# Varying a minibinder against a ferritin/DPS domain protein

A surface that mixes charged, polar and nonpolar groups poses a problem of balance: a binder must bury hydrophobic area without stranding polar groups away from water. The target here, a ferritin/DPS domain-containing protein from Alphaproteobacteria, presented such a surface across its helices and a neighboring loop.

Target sequence: MAIEALDIKKPDFTTRNGISEDDRRKIADALGIVLADTYMLFIKTQGVHWNVTGPTFMGVHKLTEEQYENMYEAIDELAERIRALGHKAPASYTKYGELSSINDKDEERSVGQMLTMLIADHETAVLNMRAATEWCEEKSDYVTADMLTERMSWHEQAVWMLKSLASEK

Starting minibinder, 74 residues: GAKMTEETLLGYFAAVRLLNKLSNIEDELDALLDGTDSAPDREEIRAAKERVRELKNEIERKYFGFTFEDVRNQ

Folding the sequences together gives this model.
């Protein structure tokens, strides 16, 4: 079989959604950063879920399970929005490390250090999500802006829950 | 309000990434403090950490309009 003789049709990801191709590419690039942050935080939240010990074990274990399950679903939603904008989602561990602002340093931590780490990482993700949301609104991508606003709301609530567990009063 | 540009967006992402790297440097300076007994040397390390903190605050003010230290202390 002559593979070079096959006319492999170029996929048509053109969409008539009122956003230019140039703008869709830039929105997808911003979403790639958000996706990478969410993936890194998902892994670190699972790590806390697995490794936590001590008197707060059940609270931390259960909360982080709920949180990484939420982020697992969010990862797919973010990647599929990138696809809907007509672009490939980043899909490798190495690429996520290059794109993310979240530190993936794996080291021994107390429960308090684990919670402080997760709080800071959620806050980092929110900063990038806020910037991406402003970009989407400027380009009239209200669908992506709405998705990111919902993600920011969830991450801010997650911070409150983690801070409440970190409280010693 | 002010228009978000591609340059401003990329600056935002770069600032967030840089702030995280500076936080890692602060952690390394803390580790160096833990392994240093000499009082003058400890003072030099604390001064370096203070300069890193001041740089983080400047970046935060430039890109976010306030420092995260101010928010965190409220």
């Amino acid at each position: 079989m002559a593979i070079e003789a096959l006319d492999i049709k170029k996929p048509d990801f053109t969409t008539r959604n009122g956003i230019s191709e140039d703008d869709r590419r830039k929105i997808a690039d911003a979403l790639g950063i958000v996706l990478a942050d969410t993936y890194m935080l998902f892994i670190k939240t699972q790590g806390v879920h697995w490794n936590v010990t001590g008197p707060t074990f059940m609270g931390v274990h259960k909360l982080t399970e709920e949180q990484y399950e939420n982020m697992y679903e969010a990862i797919d939603e973010l990647a599929e929005r990138i696809r809907a904008l007509g672009h490939k989602a980043p899909a490798s561990y190495t690429k996520y490390g290059e794109l993310s602002s979240i530190n993936d340093k794996d080291e021994e931590r107390s429960v308090g250090q684990m919670l402080t780490m997760l709080i800071a990482d959620h806050e980092t993700a929110v900063l990038n999500m806020r910037a991406a949301t402003e970009w989407c609104e400027e380009k009239s991508d209200y669908v992506t802006a709405d998705m990111l606003t919902e993600r920011m709301s969830w991450h801010e609530q997650a911070v409150w829950m983690l801070k409440s567990l970190a409280s010693e009063k | 309000g002010a228009k978000m540009t591609e340059e401003t967006l990329l600056g935002y992402f770069a600032a967030v990434r840089l702030l995280n790297k500076l936080s890692n440097i602060e952690d390394e300076l803390d580790a160096l403090l833990d392994g240093t007994d000499s009082a003058p040397d400890r003072e030099e390390i604390r001064a370096a950490k203070e300069r890193v903190r001041e740089l983080k605050n400047e970046i935060e003010r430039k890109y976010f309009g306030f420092t995260f230290e101010d928010v965190r202390n409220q």

All structures, and all effects on binding, were computed rather than measured. Each candidate carried mutations in the binder and was compared with its parent, the best design up to that point.

## Y12K

Y12, in binder helix 1, rested against target A131. Predicted affinity following Y12K turned out much higher, and the mutation was kept. Lysine preserved that contact and added a salt bridge to target E134. Its hydrocarbon stem probably replaced the ring's packing while its charged tip reached the acid.

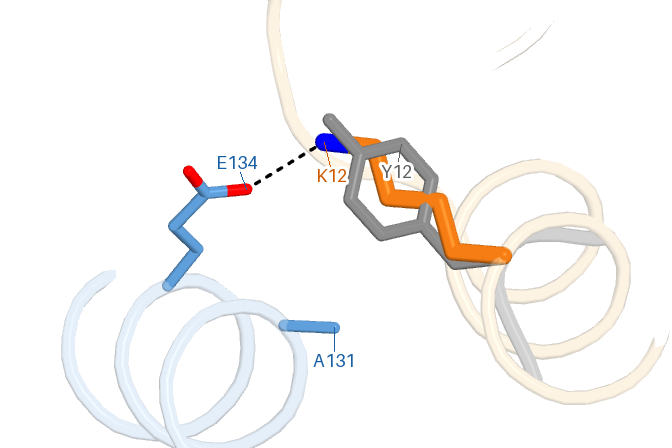
Y12K beside target A131 and E134, with the old side chain gray, the new one orange and target residues blue. Each close-up shows one of several predicted models, with close polar atoms joined by dashes; the discussion ignores those that don't recur across predictions.

## N20Y/N24L

Both helix 1 asparagines formed hydrogen bonds with N103 in the target loop. With N20Y/N24L, the modelled binder held the target less firmly, so the parent stayed. Y20 contacted target S101, I102, N103 and T124, bonding to D121 and the N103 backbone. L24 still touched N103, but its side chain could not hydrogen-bond. Either added bulk or lost polarity could have been responsible.

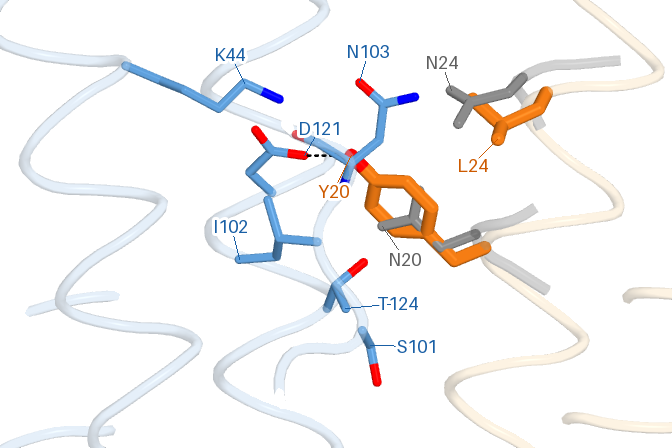
N20Y/N24L with target S101, I102, N103, D121 and T124.

## E6D/E28K

In helix 1, E6 lay against target W135 and paired with K26, while E28 paired with target K105. By the model's reckoning, E6D/E28K was a weaker binder than the parent, and it was dropped. D6 kept its partners and added a salt bridge to target K139, but K28 faced the like charge of K105. Binder F13 gained contacts, whereas binder K3 and M4 lost theirs with target E138 and W135, respectively. The cost could not be assigned from this pair alone.

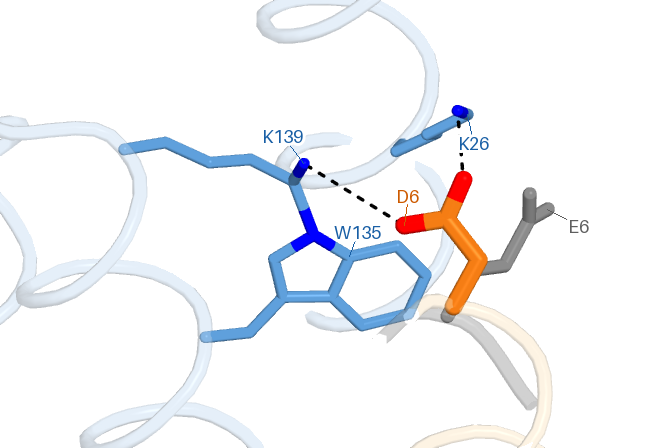
E6D with target K26, W135 and K139.

## M4W/V16Y

M4, in the binder's opening loop, touched target E134 and W135; V16, in helix 1, touched target L127 and N128. Relative to the parent, M4W/V16Y sharply lowered the computed affinity and was discarded. No reliable bound arrangement emerged. Both mutations added bulk, so crowding was plausible at either site.

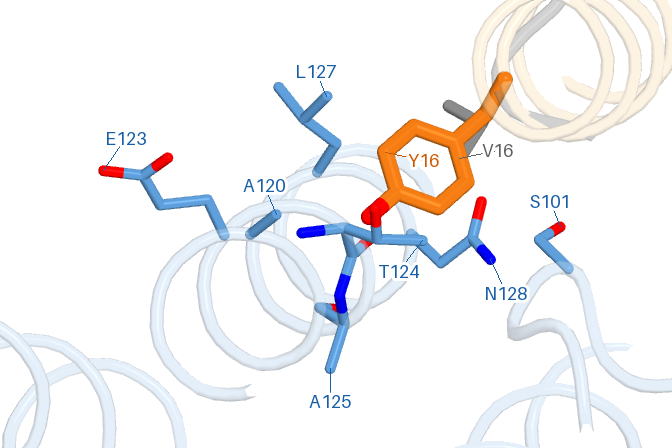
V16Y laid onto the parent's pose, among target residues including T124, L127 and N128.

## K21M/D27L

Neither K21 nor D27, both in helix 1, made lasting contact with the target. The predicted effect of K21M/D27L was strongly favorable for binding, and both were carried forward. M21 remained uninvolved, but L27 settled against target Q113, T116 and M117, and binder N20 gained hydrogen bonds to target D121 and the N103 backbone. Burying a leucine was a plausible source of the gain, although neither mutation was tested alone.

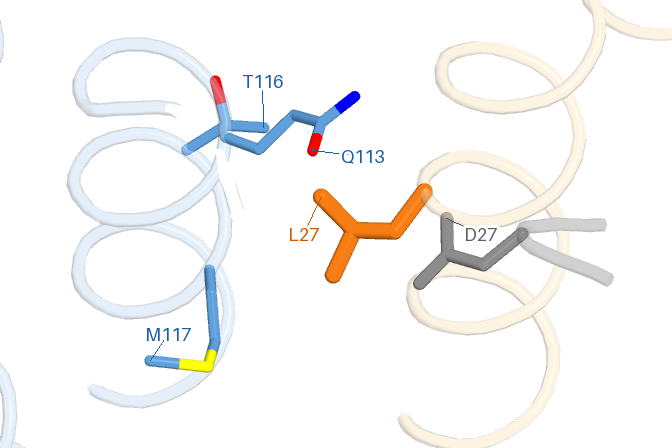
D27L with target Q113, T116 and M117.

## R72Y

R72, in binder helix 3, sat near another positive charge, target K163. Predicted affinity after R72Y came out higher, making this candidate the parent. Tyrosine lay against target E123, V159 and K163 and hydrogen-bonded to E123. It probably helped both by removing repulsion and by covering more surface.

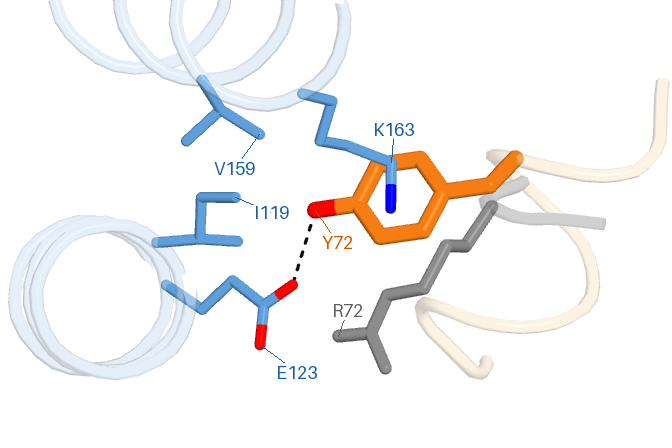
R72Y with target I119, E123, V159 and K163.

## E28K

Binder E28 formed a salt bridge with target K105 but also lay near the negative E107. With E28K, the modelled binder held the target about as firmly, and the parent was retained. Lysine paired with E107 and faced K105 instead, apparently trading one mix of attraction and repulsion for another.

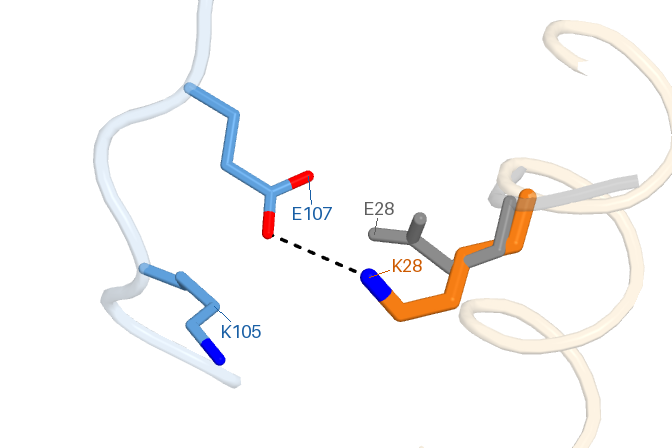
E28K with target K105 and E107.

## E28N

E28N removed the binder's charge beside target K105 and E107. By the model's reckoning, this candidate was about as good a binder as the parent, which stayed. Asparagine only grazed E107, suggesting that the lost attraction and lost repulsion roughly cancelled.

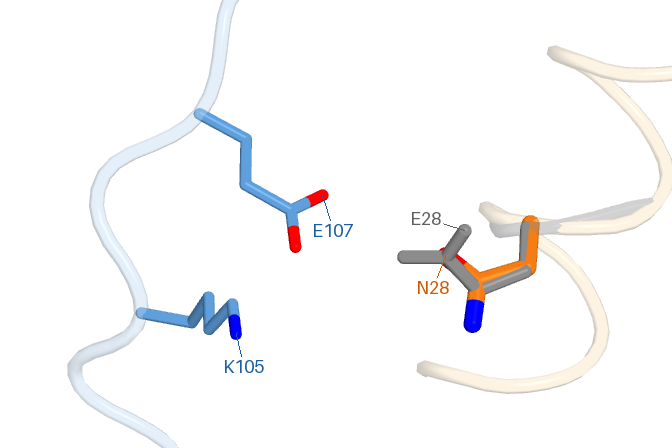
E28N with target K105 and E107.

## V16S

Binder V16 now nestled against T124, L127 and N128 on a target helix. V16S neither clearly raised nor lowered the expected affinity, and was not adopted. Serine formed a hydrogen bond with N128, which may have compensated for the lost packing.

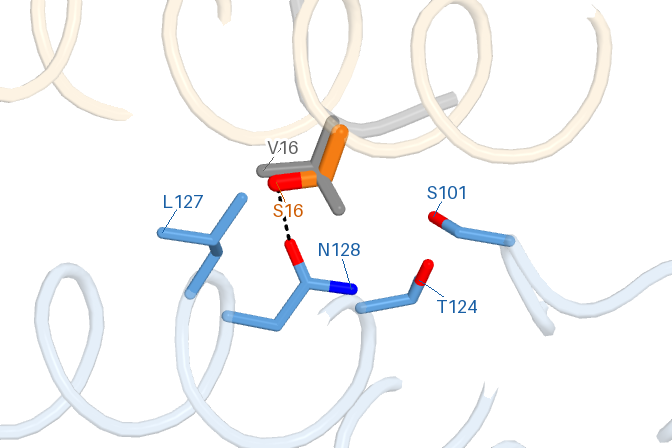
V16S with target S101, T124, L127 and N128.

## M4Y/Y72Q

Binder M4 touched target A131, E134, W135 and E138, while binder Y72 engaged target E123, V159 and K163. The computed effect of M4Y/Y72Q was unfavorable for binding, and the pair was dropped. Y4 kept most of methionine's contacts and bonded to the A131 backbone, but Q72 found no stable partner. Binder F13 and F66 also lost contact with target A131 and L127, respectively. Removing the ring at 72 seemed the likelier cause, though it was not isolated.

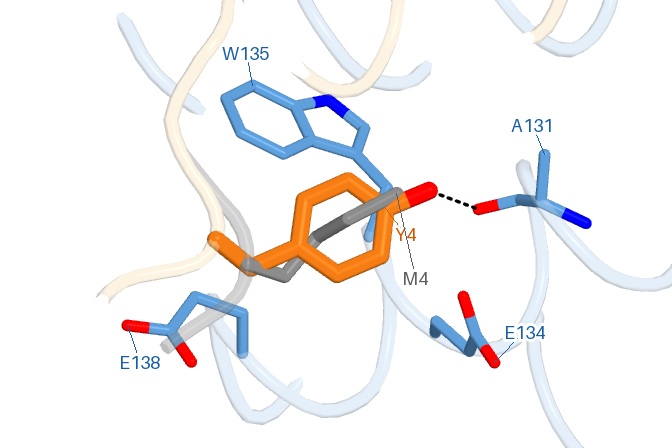
M4Y with target A131, E134, W135 and E138.

## V16H

V16H placed a polar ring where valine met target T124, L127 and N128. Predicted affinity turned out far lower, and valine stayed. The candidate could not be placed on the target with confidence. Since serine had been tolerated, size was a likelier problem than polarity.

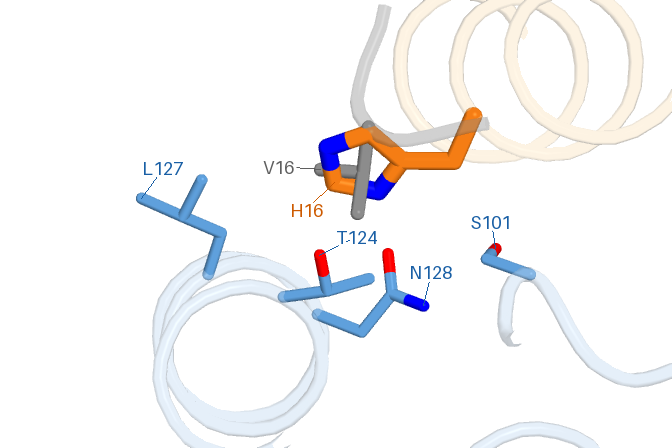
V16H with target S101, T124, L127 and N128.

## E28D

E28D shortened the binder's acid near target K105 and E107. The modelled candidate held the target about as firmly as the parent and did not replace it. Aspartate lost the K105 salt bridge while remaining near E107, suggesting that the bridge contributed little.

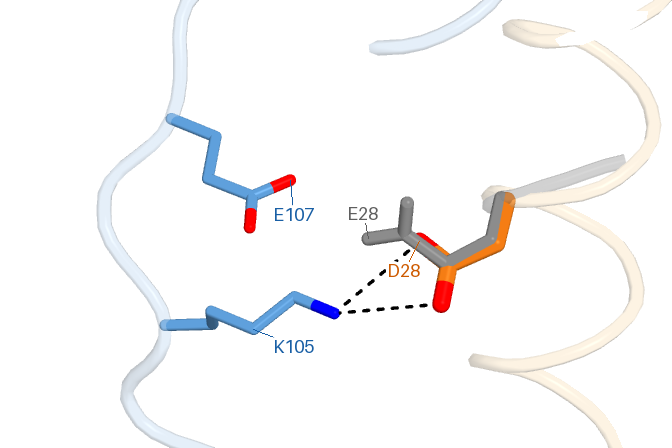
E28D with target K105 and E107.

## N20Y

In this parent, binder N20 touched target S101 and hydrogen-bonded to D121, T124 and the N103 backbone. The model rated N20Y a weaker binder, so asparagine stayed. Tyrosine spread over target S101 through N103 and T124, but bonded only to N103. Binder N24, L27 and E28 lost contacts with target N103, Q113 and K105, respectively. Both candidates carrying Y20 had fared worse, perhaps because the ring disturbed the seating of helix 1.

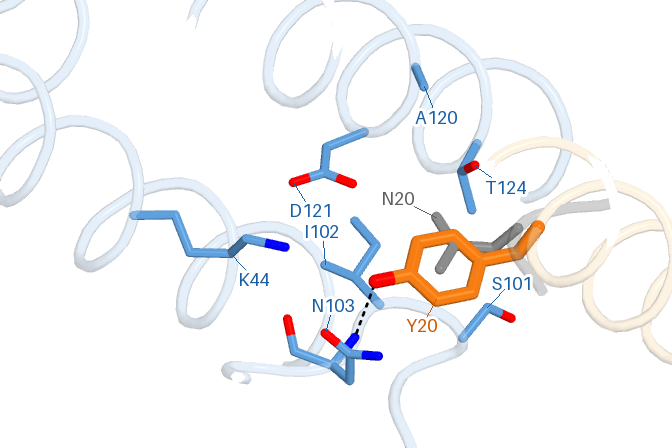
N20Y with target S101, I102, N103, D121 and T124.

## A31S

A31, late in binder helix 1, only brushed target Q113. Relative to the parent, A31S left the computed affinity essentially level and was not kept. Serine made similarly faint contact, so its hydroxyl apparently added nothing useful.

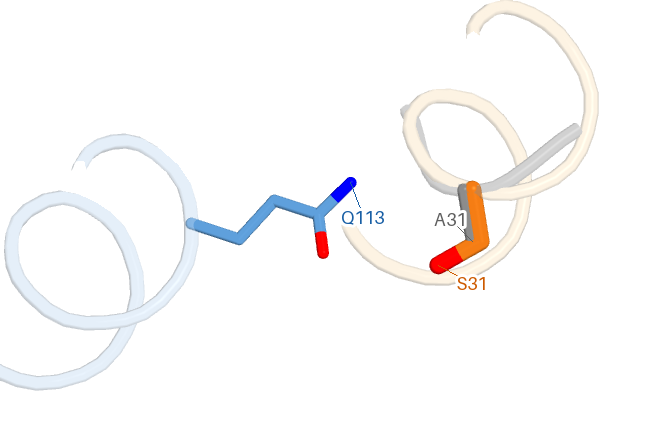
A31S with target Q113.

## V16M/F64D

Binder V16 and F64, the latter in helix 2, both leaned on target L127, with V16 also meeting T124 and N128. The predicted effect of V16M/F64D was strongly unfavorable for binding, and the parent stood. There was no dependable complex to inspect. Methionine might have crowded its site, aspartate might have put a charge against the leucine, or both.

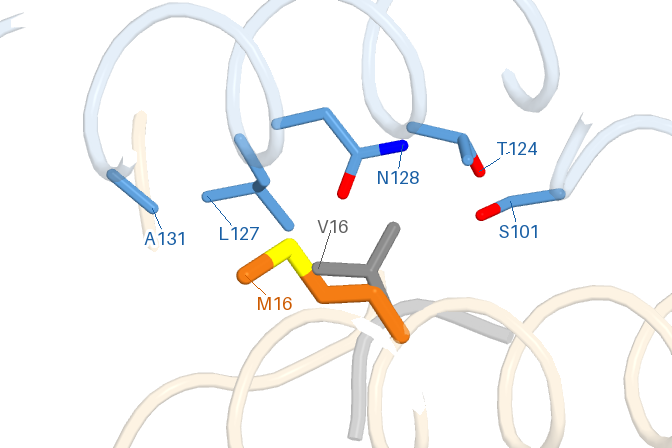
V16M with target S101, T124, L127, N128 and A131.

## D30S

D30, in binder helix 1, made only glancing contact with target Q113. Predicted affinity following D30S was about unchanged, and the parent was retained. Serine likewise skimmed Q113. The salt bridge from binder E28 to target K105 disappeared, again suggesting that it mattered little.

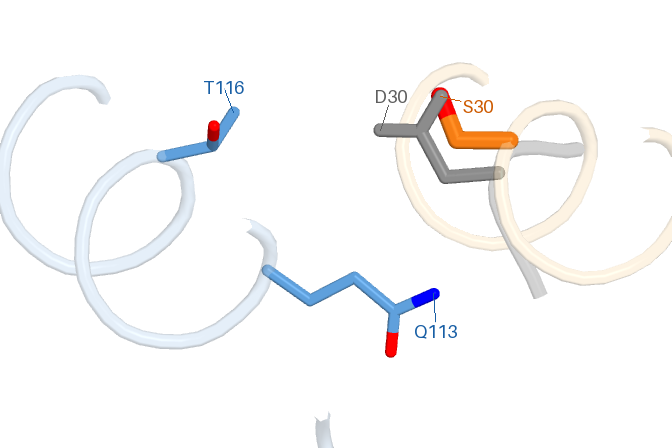
D30S with target Q113 and T116.

## Y12K/K21M/D27L/R72Y and its interface

The best design carried Y12K/K21M/D27L/R72Y. It was predicted to bind far better than the start, with a confidently modelled interface.

Final sequence: GAKMTEETLLGKFAAVRLLNMLSNIELELDALLDGTDSAPDREEIRAAKERVRELKNEIERKYFGFTFEDVYNQ

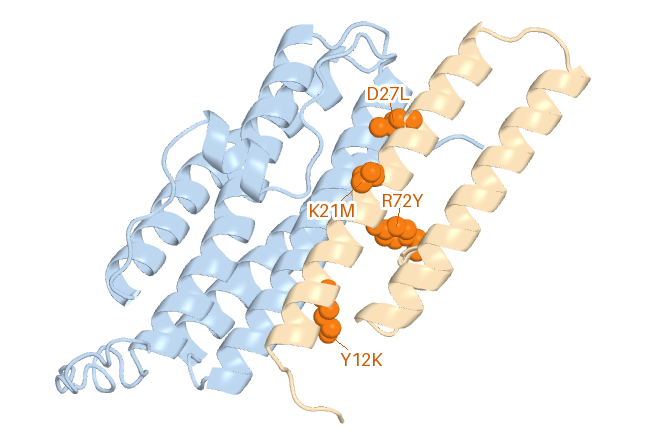
The final complex, with the target pale blue, the binder pale orange and side chains that differ from the start as orange spheres.

Binder helix 1 carried most of the interface. The predictions favored lysine at 12 beside target E134, a small side chain at 16, and a compact hydrogen-bonding residue at 20. Leucine at 27, introduced together with M21, extended the packing to target M117. In helix 3, they favored tyrosine at 72 against target E123, V159 and K163.

Other contacts persisted without being tested singly. Binder M4, E6 and L9 gathered around target W135, binder F13 met target A30 and I33, and binder R17 bonded to the target backbone at E98 and S100. Binder F64 and F68 covered target L127.

Binder positions 28, 30 and 31 tolerated the single mutations tried. The predictions argued against bulky residues at 16, tyrosine at 20 and arginine at 72 and, less certainly, against replacing the aromatic ring at 64 with a charge.